# Nanobody variants against the toxin RelE

The target was the addiction module toxin RelE from Bacillota: MNKITFESYKRKNGHDEFIEWIQKLPKKDSAKLLRIIKETEVNGMLVAQRLKWVKKIDTNLYELRSKVGSNIQRAIYFHVVNGRYVITHGFTKKNAKTPLHEIEHAKEIRKEWYNHEN

The starting nanobody, numbered sequentially along its chain, was: QVQLQESGGGLVQAGGSLRLSCAASGQTSSLFAMGWFRQAPGKEREFVALIFLIVPETYYADSVQGRFTISRDNAETTVYLQMNSLKPEDTAVYYCAASSSLRFYREESFDYWGQGTQVTVSS

Co-folded model of the target and the binder:
């Protein structure tokens, strides 16, 4: 079975939006989201989809989904090649749908990633 | 910028226990995760265990699950590997590693490495 891996996008200046964001969350929320990411890597995307840990939100854009009580956290990611996935950033969900500006931000990071990766 | 110093390796009989320590110094506030890898003679270096420094989440290789426990002190500068029910197959040089990025399993994801400590398990 192909092993999948997640990584977070790190800019040339060393900033990693996802890591900076997740470190500021309540500890239970951070722990839950990291567990879901780890379990998605272990169990694969089909299982993660069935358990509603992940959802497609646009062309080659997906979100990792976690909840602790009323706190709803999302991490947007895209697929690169083989089992490799890149997390663009995370946000706390306040509305029923993922806000358009979060999707647009993820697309900007994805474009930036492709321009800098090669 | 970050230095890692392992200690606690040695010779132990099969079925015994050993506790490894890894002290991190320098700019440790940038670290996201710390973990252990090992390399047995004639084999490639392999993942053993990982702990996140921002939350108490841990991850283990299948070969050590249930026997090894990774932990850290409250100061977040020292990580431990408690190794119980040791087998001759656990004989290896154990390396401490630390990372400032989110990548699991892959030794390429770890920015800092210790020099290693030998663990030898005799029959």
């Amino acid at each position: 079975m192909n092993k999948i891996t997640f990584e977070s996008y790190k800019r040339k200046n060393g900033h990693d939006e996802f890591i900076e964001w997740i470190q500021k969350l309540p500890k239970k929320d951070s722990a839950k989201l990291l567990r879901i990411i780890k379990e998605t890597e272990v169990n694969g995307m089909l299982v993660a989809q069935r358990l509603k840990w992940v959802k497609k939100i646009d062309t080659n854009l997906y979100e990792l989904r976690s909840k602790v009580g009323s706190n709803i956290q999302r991490a947007i990611y895209f697929h690169v090649v083989n089992g490799r996935y890149v997390i663009t950033h995370g946000f706390t969900k306040k509305n029923a749908k993922t806000p358009l500006h979060e999707i647009e931000h993820a697309k900007e990071i994805r474009k930036e990633w492709y321009n800098h990766e090669n | 910028q970050v230095q890692l110093q392992e200690s606690g390796g040695g010779l132990v009989q099969a079925g015994g226990s050993l506790r490894l320590s890894c002290a991190a110094s320098g700019q440790t506030s940038s670290l996201f995760a710390m973990g252990w890898f090992r390399q047995a003679p004639g084999k490639e270096r392999e993942f053993v265990a990982l702990i996140f420094l921002i939350v108490p989440e841990t991850y283990y290789a299948d070969s050590v699950q249930g026997r090894f426990t990774i932990s850290r002190d409250n100061a977040e500068t020292t990580v431990y590997l408690q190794m119980n029910s040791l087998k001759p197959e656990d004989t290896a040089v154990y390396y401490c590693a630390a990372s400032s990025s989110l990548r699991f399993y892959r030794e390429e994801s770890f920015d800092y490495w210790g020099q290693g400590t030998q663990v030898t398990v005799s029959s």

All structures and outcomes described here come from computed predictions, not from measurements of binding.

## F32→V and F52→I

The binder's F32, in CDR1, lay against target residues I19, I22 and L34, and its F52, in CDR2, also met L34. With both changed to smaller aliphatic residues, predicted binding was about the same, and the starting design was kept. Neither new side chain held a steady target contact. The pose shifted, however, bringing binder I54 to target I19 and binder V55 to L34, which may have compensated.

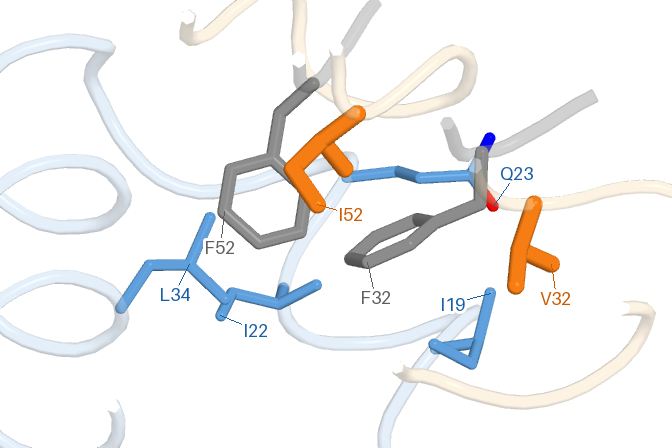
F32→V and F52→I near target I19, I22, Q23 and L34, with old side chains in gray, new ones in orange and target residues in blue. In every panel, a dashed line is a polar contact in that particular model; the description keeps to bonds found in a majority of the models.

## L102→Q

In CDR3, the binder's L102 rested against F18 of a target helix. Glutamine here was expected to hurt greatly and was discarded. The variant could not be placed on the target with confidence. A polar amide is probably costly to bury in so hydrophobic a site.

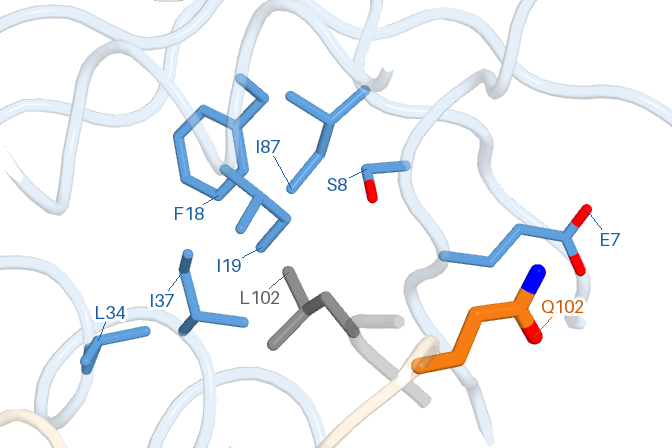
L102→Q with target E7, S8, F18, I19, L34, I37 and I87.

## Y59→S and L102→Y

Binder Y59, in CDR2, leaned on target K38, while L102 touched F18. This variant performed about as well in silico as the starting design, which was retained. S59 only grazed K38, whereas Y102 reached target F6, F18, L34 and I37 and formed backbone hydrogen bonds with S8. A loss at one position may have offset a gain at the other, or both may have mattered little.

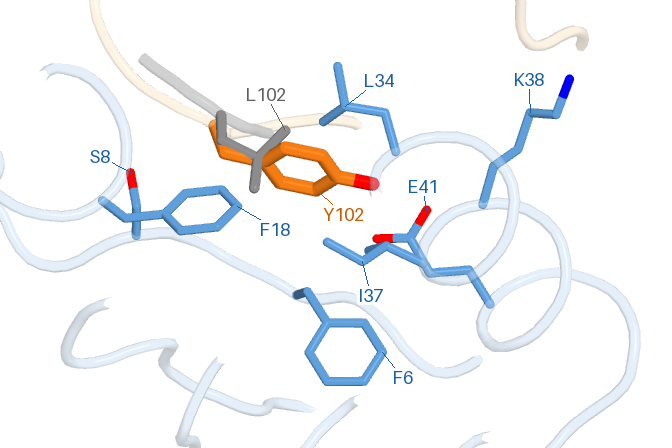
L102→Y with target F6, S8, F18, L34, I37, K38 and E41.

## S100→T

The binder's S100, in CDR3, formed a hydrogen bond to K10 in a target loop. Predicted binding was stronger with threonine, and this variant became the best design so far. The hydrogen bond persisted, so the contacts did not explain the gain. Threonine's branched side chain may have steadied CDR3 while preserving the hydroxyl group.

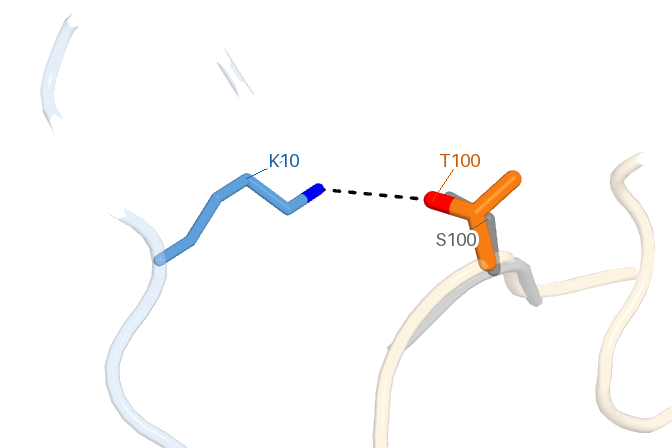
S100→T with target K10.

## L102→A and D111→F

Binder L102 now touched target F18 and I37, and its backbone paired with that of S8. D111, also in CDR3, only brushed target K10. The double variant was expected to be a far weaker binder and was dropped. No reliable arrangement of the complex emerged. Alanine probably left the hydrophobic site underfilled, although replacing the charged D111 could also have contributed.

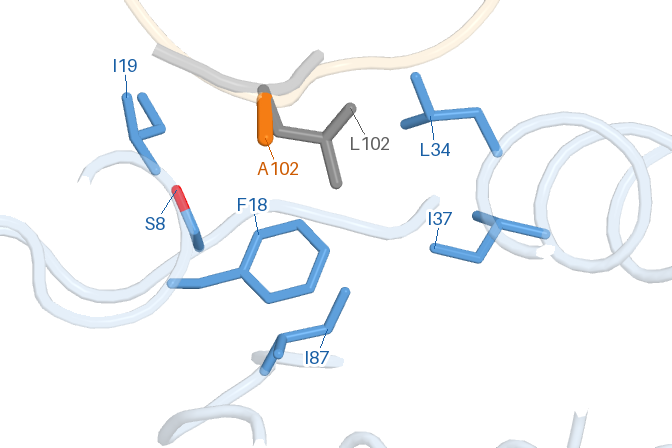
L102→A with target S8, F18, I19, L34, I37 and I87.

## L102→Y with T100 present

Tyrosine was next tested alone in place of the leucine that met target F18 and I37. Predicted binding was essentially unchanged, so leucine stayed. Y102 kept the backbone pairing with S8, touched F6, L34 and I37, and hydrogen-bonded to target E41. It no longer met F18, and binder F32, V55 and E57 each gave up a contact, suggesting that gains and losses balanced.

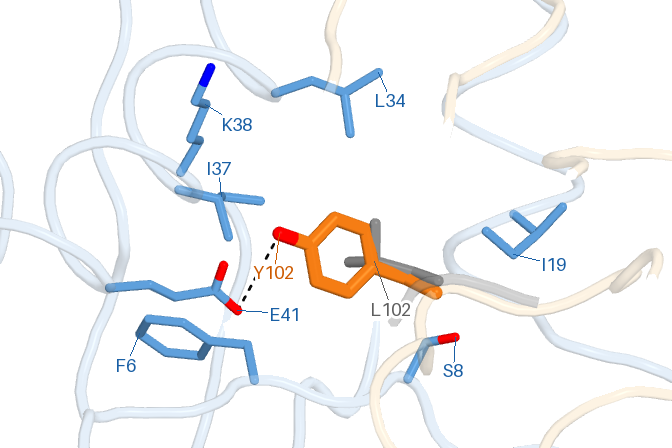
L102→Y with target F6, S8, I19, L34, I37, K38 and E41.

## F52→L

Binder F52 sat against target L34. The leucine variant underperformed the best design so far in silico and was set aside. L52 still reached L34, and binder Y105 gained a hydrogen bond to K38, but F32 lost target I22 and binder F104 lost I37. The ring may have supported neighboring side chains in this pose, though the earlier, shifted variant had managed without it.

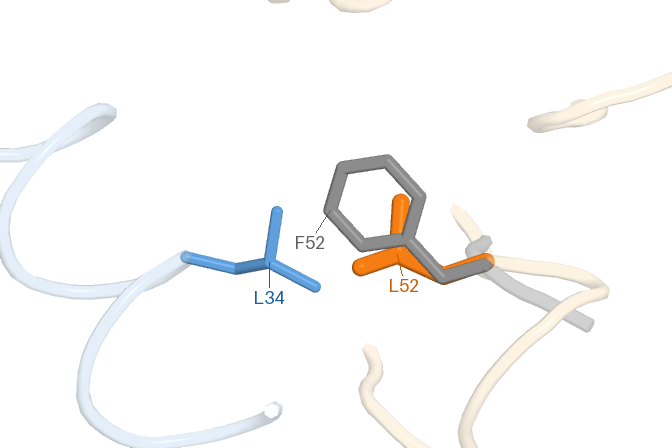
F52→L with target L34.

## I54→L

In CDR2, binder I54 touched target Q23 and made a backbone hydrogen bond to K27. Changing it to its isomer was expected to hurt, and isoleucine was retained. L54 made the same contacts, leaving the difference unexplained.

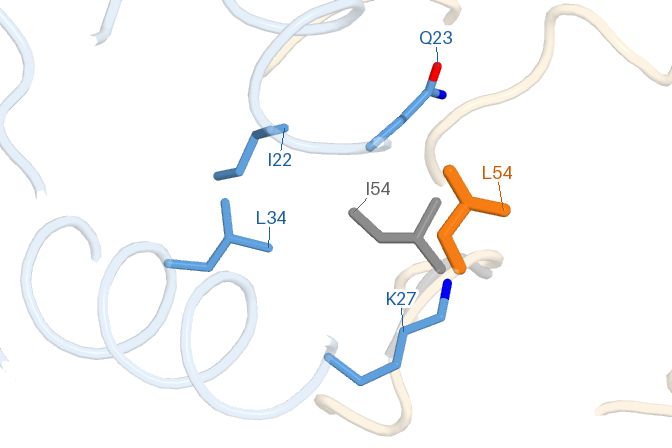
I54→L with target I22, Q23, K27 and L34.

## R103→Y

The binder's R103, in CDR3, lay along E7 of a target strand and had formed a salt bridge with it in the starting design. With tyrosine, predicted binding was weaker, so the change was not kept. Y103 still met E7, but neighboring F104 lost its contact with target K38. A rigid ring here may have disturbed the seating of CDR3.

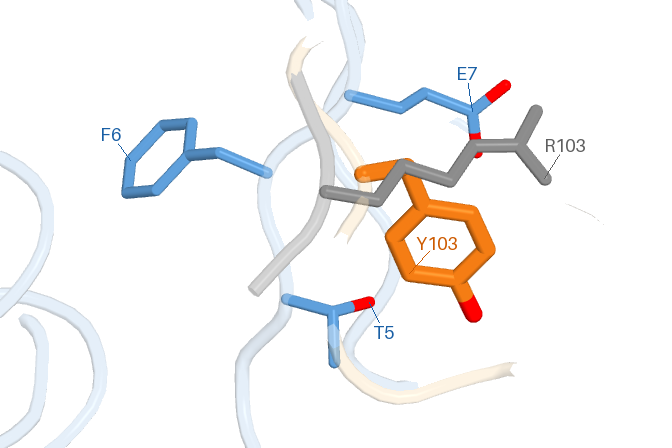
R103→Y with target T5, F6 and E7.

## F52→L and I54→Y

These changes replaced the binder residues facing target L34 and, at position 54, Q23 and K27. The pair underperformed in silico and was not carried forward. L52 kept L34, while Y54 touched Q23 and K27 and hydrogen-bonded to the target backbone at Q23 and L25. Meanwhile, binder V55 lost K27 and E57 lost A31. Because F52→L had been unfavorable alone, the tyrosine could not be assigned the blame.

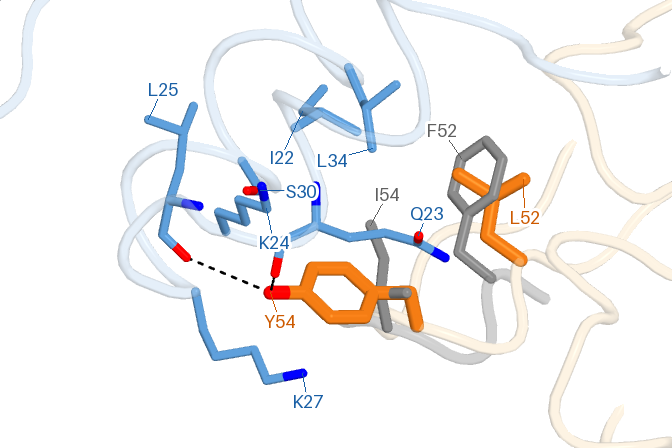
I54→Y and F52→L with target I22, Q23, K24, L25, K27, S30 and L34.

## I54→K and V55→I

Binder I54 met target Q23 and K27, and its neighbor V55 touched K27 and A31. This variant was expected to be a stronger binder and became the best design so far. K54 stayed against Q23, while I55 spread across target I22, S30, A31 and L34. Binder P56 took up contact with K27, although F32 lost L34. The larger isoleucine plausibly filled the space between the target helices better, but neither change was tested alone.

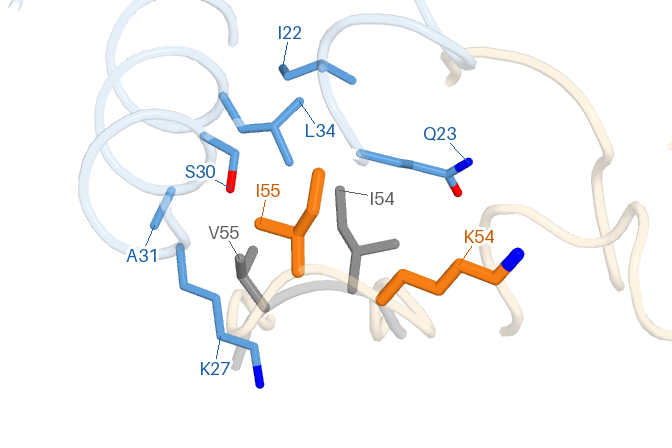
V55→I and I54→K with target I22, Q23, K27, S30, A31 and L34.

## R103→S

At this stage, binder R103 both touched target E7 and formed a salt bridge with it. The serine variant outperformed the best design so far in silico and replaced it. S103 had no lasting target contact, but L102 gained F6 and E7 while losing I37, and F32 regained L34. Together with the tyrosine result, this suggested that a small side chain let CDR3 settle against the target strand. An exposed salt bridge often contributes little, because water solvates both charges well.

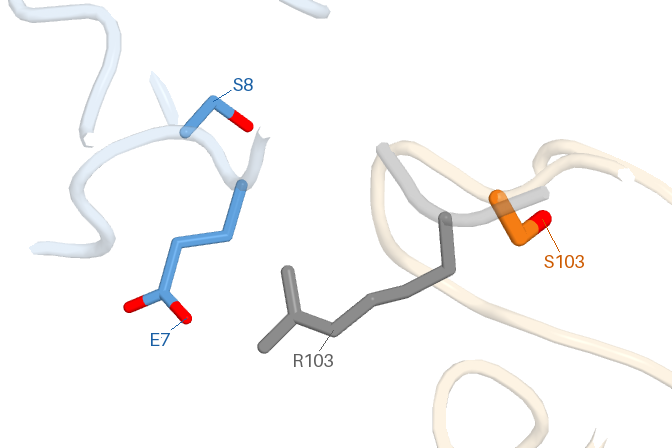
R103→S with target E7 and S8.

## L102→F and E108→Y

Binder L102 now lay against target F6, E7 and F18, whereas E108, also in CDR3, had no consistent partner on the target. Together, the two aromatic replacements were expected to hurt, and neither was kept. F102 additionally reached S8, I19, L34, I37 and I87, and Y108 hydrogen-bonded to E7, but F32 lost L34. The ring at 102 may have crowded its neighbors, although the effects of the two changes could not be separated.

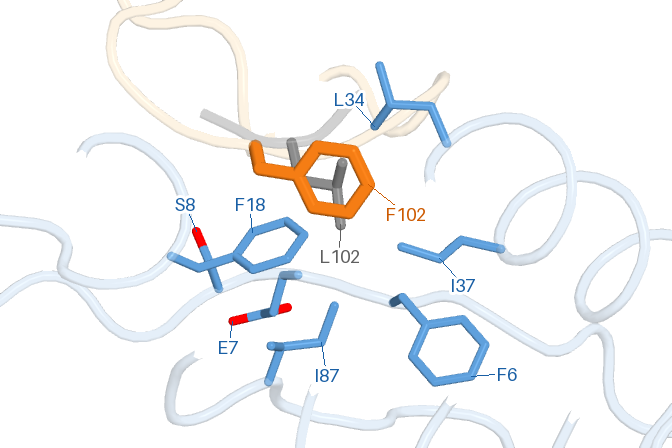
L102→F with target F6, E7, S8, F18, L34, I37 and I87.

## L102→Y with K54, I55 and S103 present

Tyrosine again replaced the leucine, which here touched target F6, E7 and F18. Predicted binding was weaker, and leucine remained. Y102 met F6, F18, L34 and I37 and hydrogen-bonded to E41, and CDR2 gained contacts with target K38. However, binder F104 lost both L34 and I37. A ring tolerated in earlier designs apparently competed with F104 for the same surface in this one.

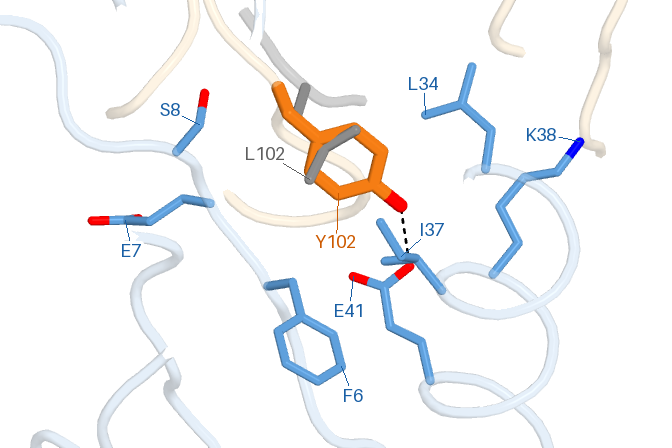
L102→Y with target F6, E7, S8, L34, I37, K38 and E41.

## I55→W

Binder I55 nestled among target I22, S30, A31 and L34. The tryptophan variant was expected to be a weaker binder and was not adopted. W55 traded I22 for Q23 and hydrogen-bonded to S30, and binder K54 and L102 also gained hydrogen bonds. Yet P56 lost target K27, E57 lost A31 and L102 lost F6. The bulky indole probably displaced its neighbors from the surface.

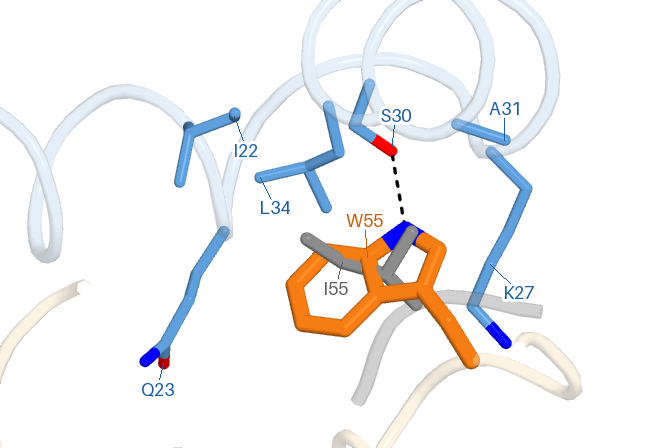
I55→W with target I22, Q23, K27, S30, A31 and L34.

## The final design

The best design overall carried I54→K, V55→I, S100→T and R103→S. It had a confidently modelled interface and far outperformed the starting nanobody in silico.

Its sequence was: QVQLQESGGGLVQAGGSLRLSCAASGQTSSLFAMGWFRQAPGKEREFVALIFLKIPETYYADSVQGRFTISRDNAETTVYLQMNSLKPEDTAVYYCAASTSLSFYREESFDYWGQGTQVTVSS

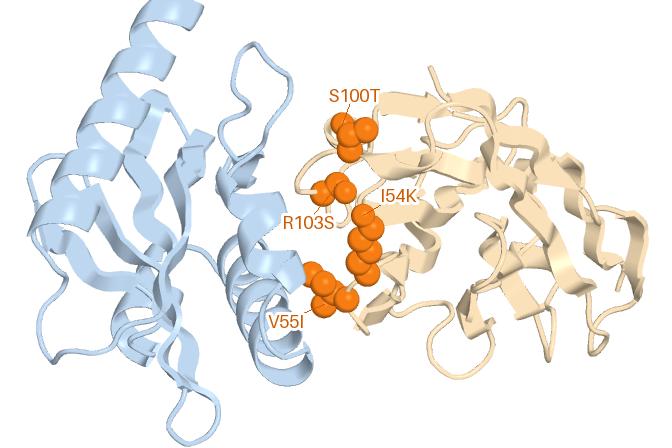
The whole final complex, with the target in pale blue, the binder in pale orange and side chains that differ from the start as orange spheres.

## What the predictions favored against RelE

The predictions favored hydrophobic coverage of the target helices around L34, supplied by binder F32, F52, I55 and F104. Position 55 suited a medium-sized aliphatic residue, with isoleucine succeeding alongside K54. Leucine was preferred at 102, against target F6 and F18, with a small serine beside it at 103. At the polar margins, threonine was favored at 100, facing target K10. Binder E57 paired with target R35 and Y59 lay against K38, though neither was tested alone.

The predictions argued against glutamine, and probably alanine, at 102, against leucine at 52 or 54, and against bulky rings at 55 or 103. Aromatic residues at 102 never brought a predicted gain. Overall, side chains that left their neighbors well seated appeared to serve better than those that simply touched more of the target.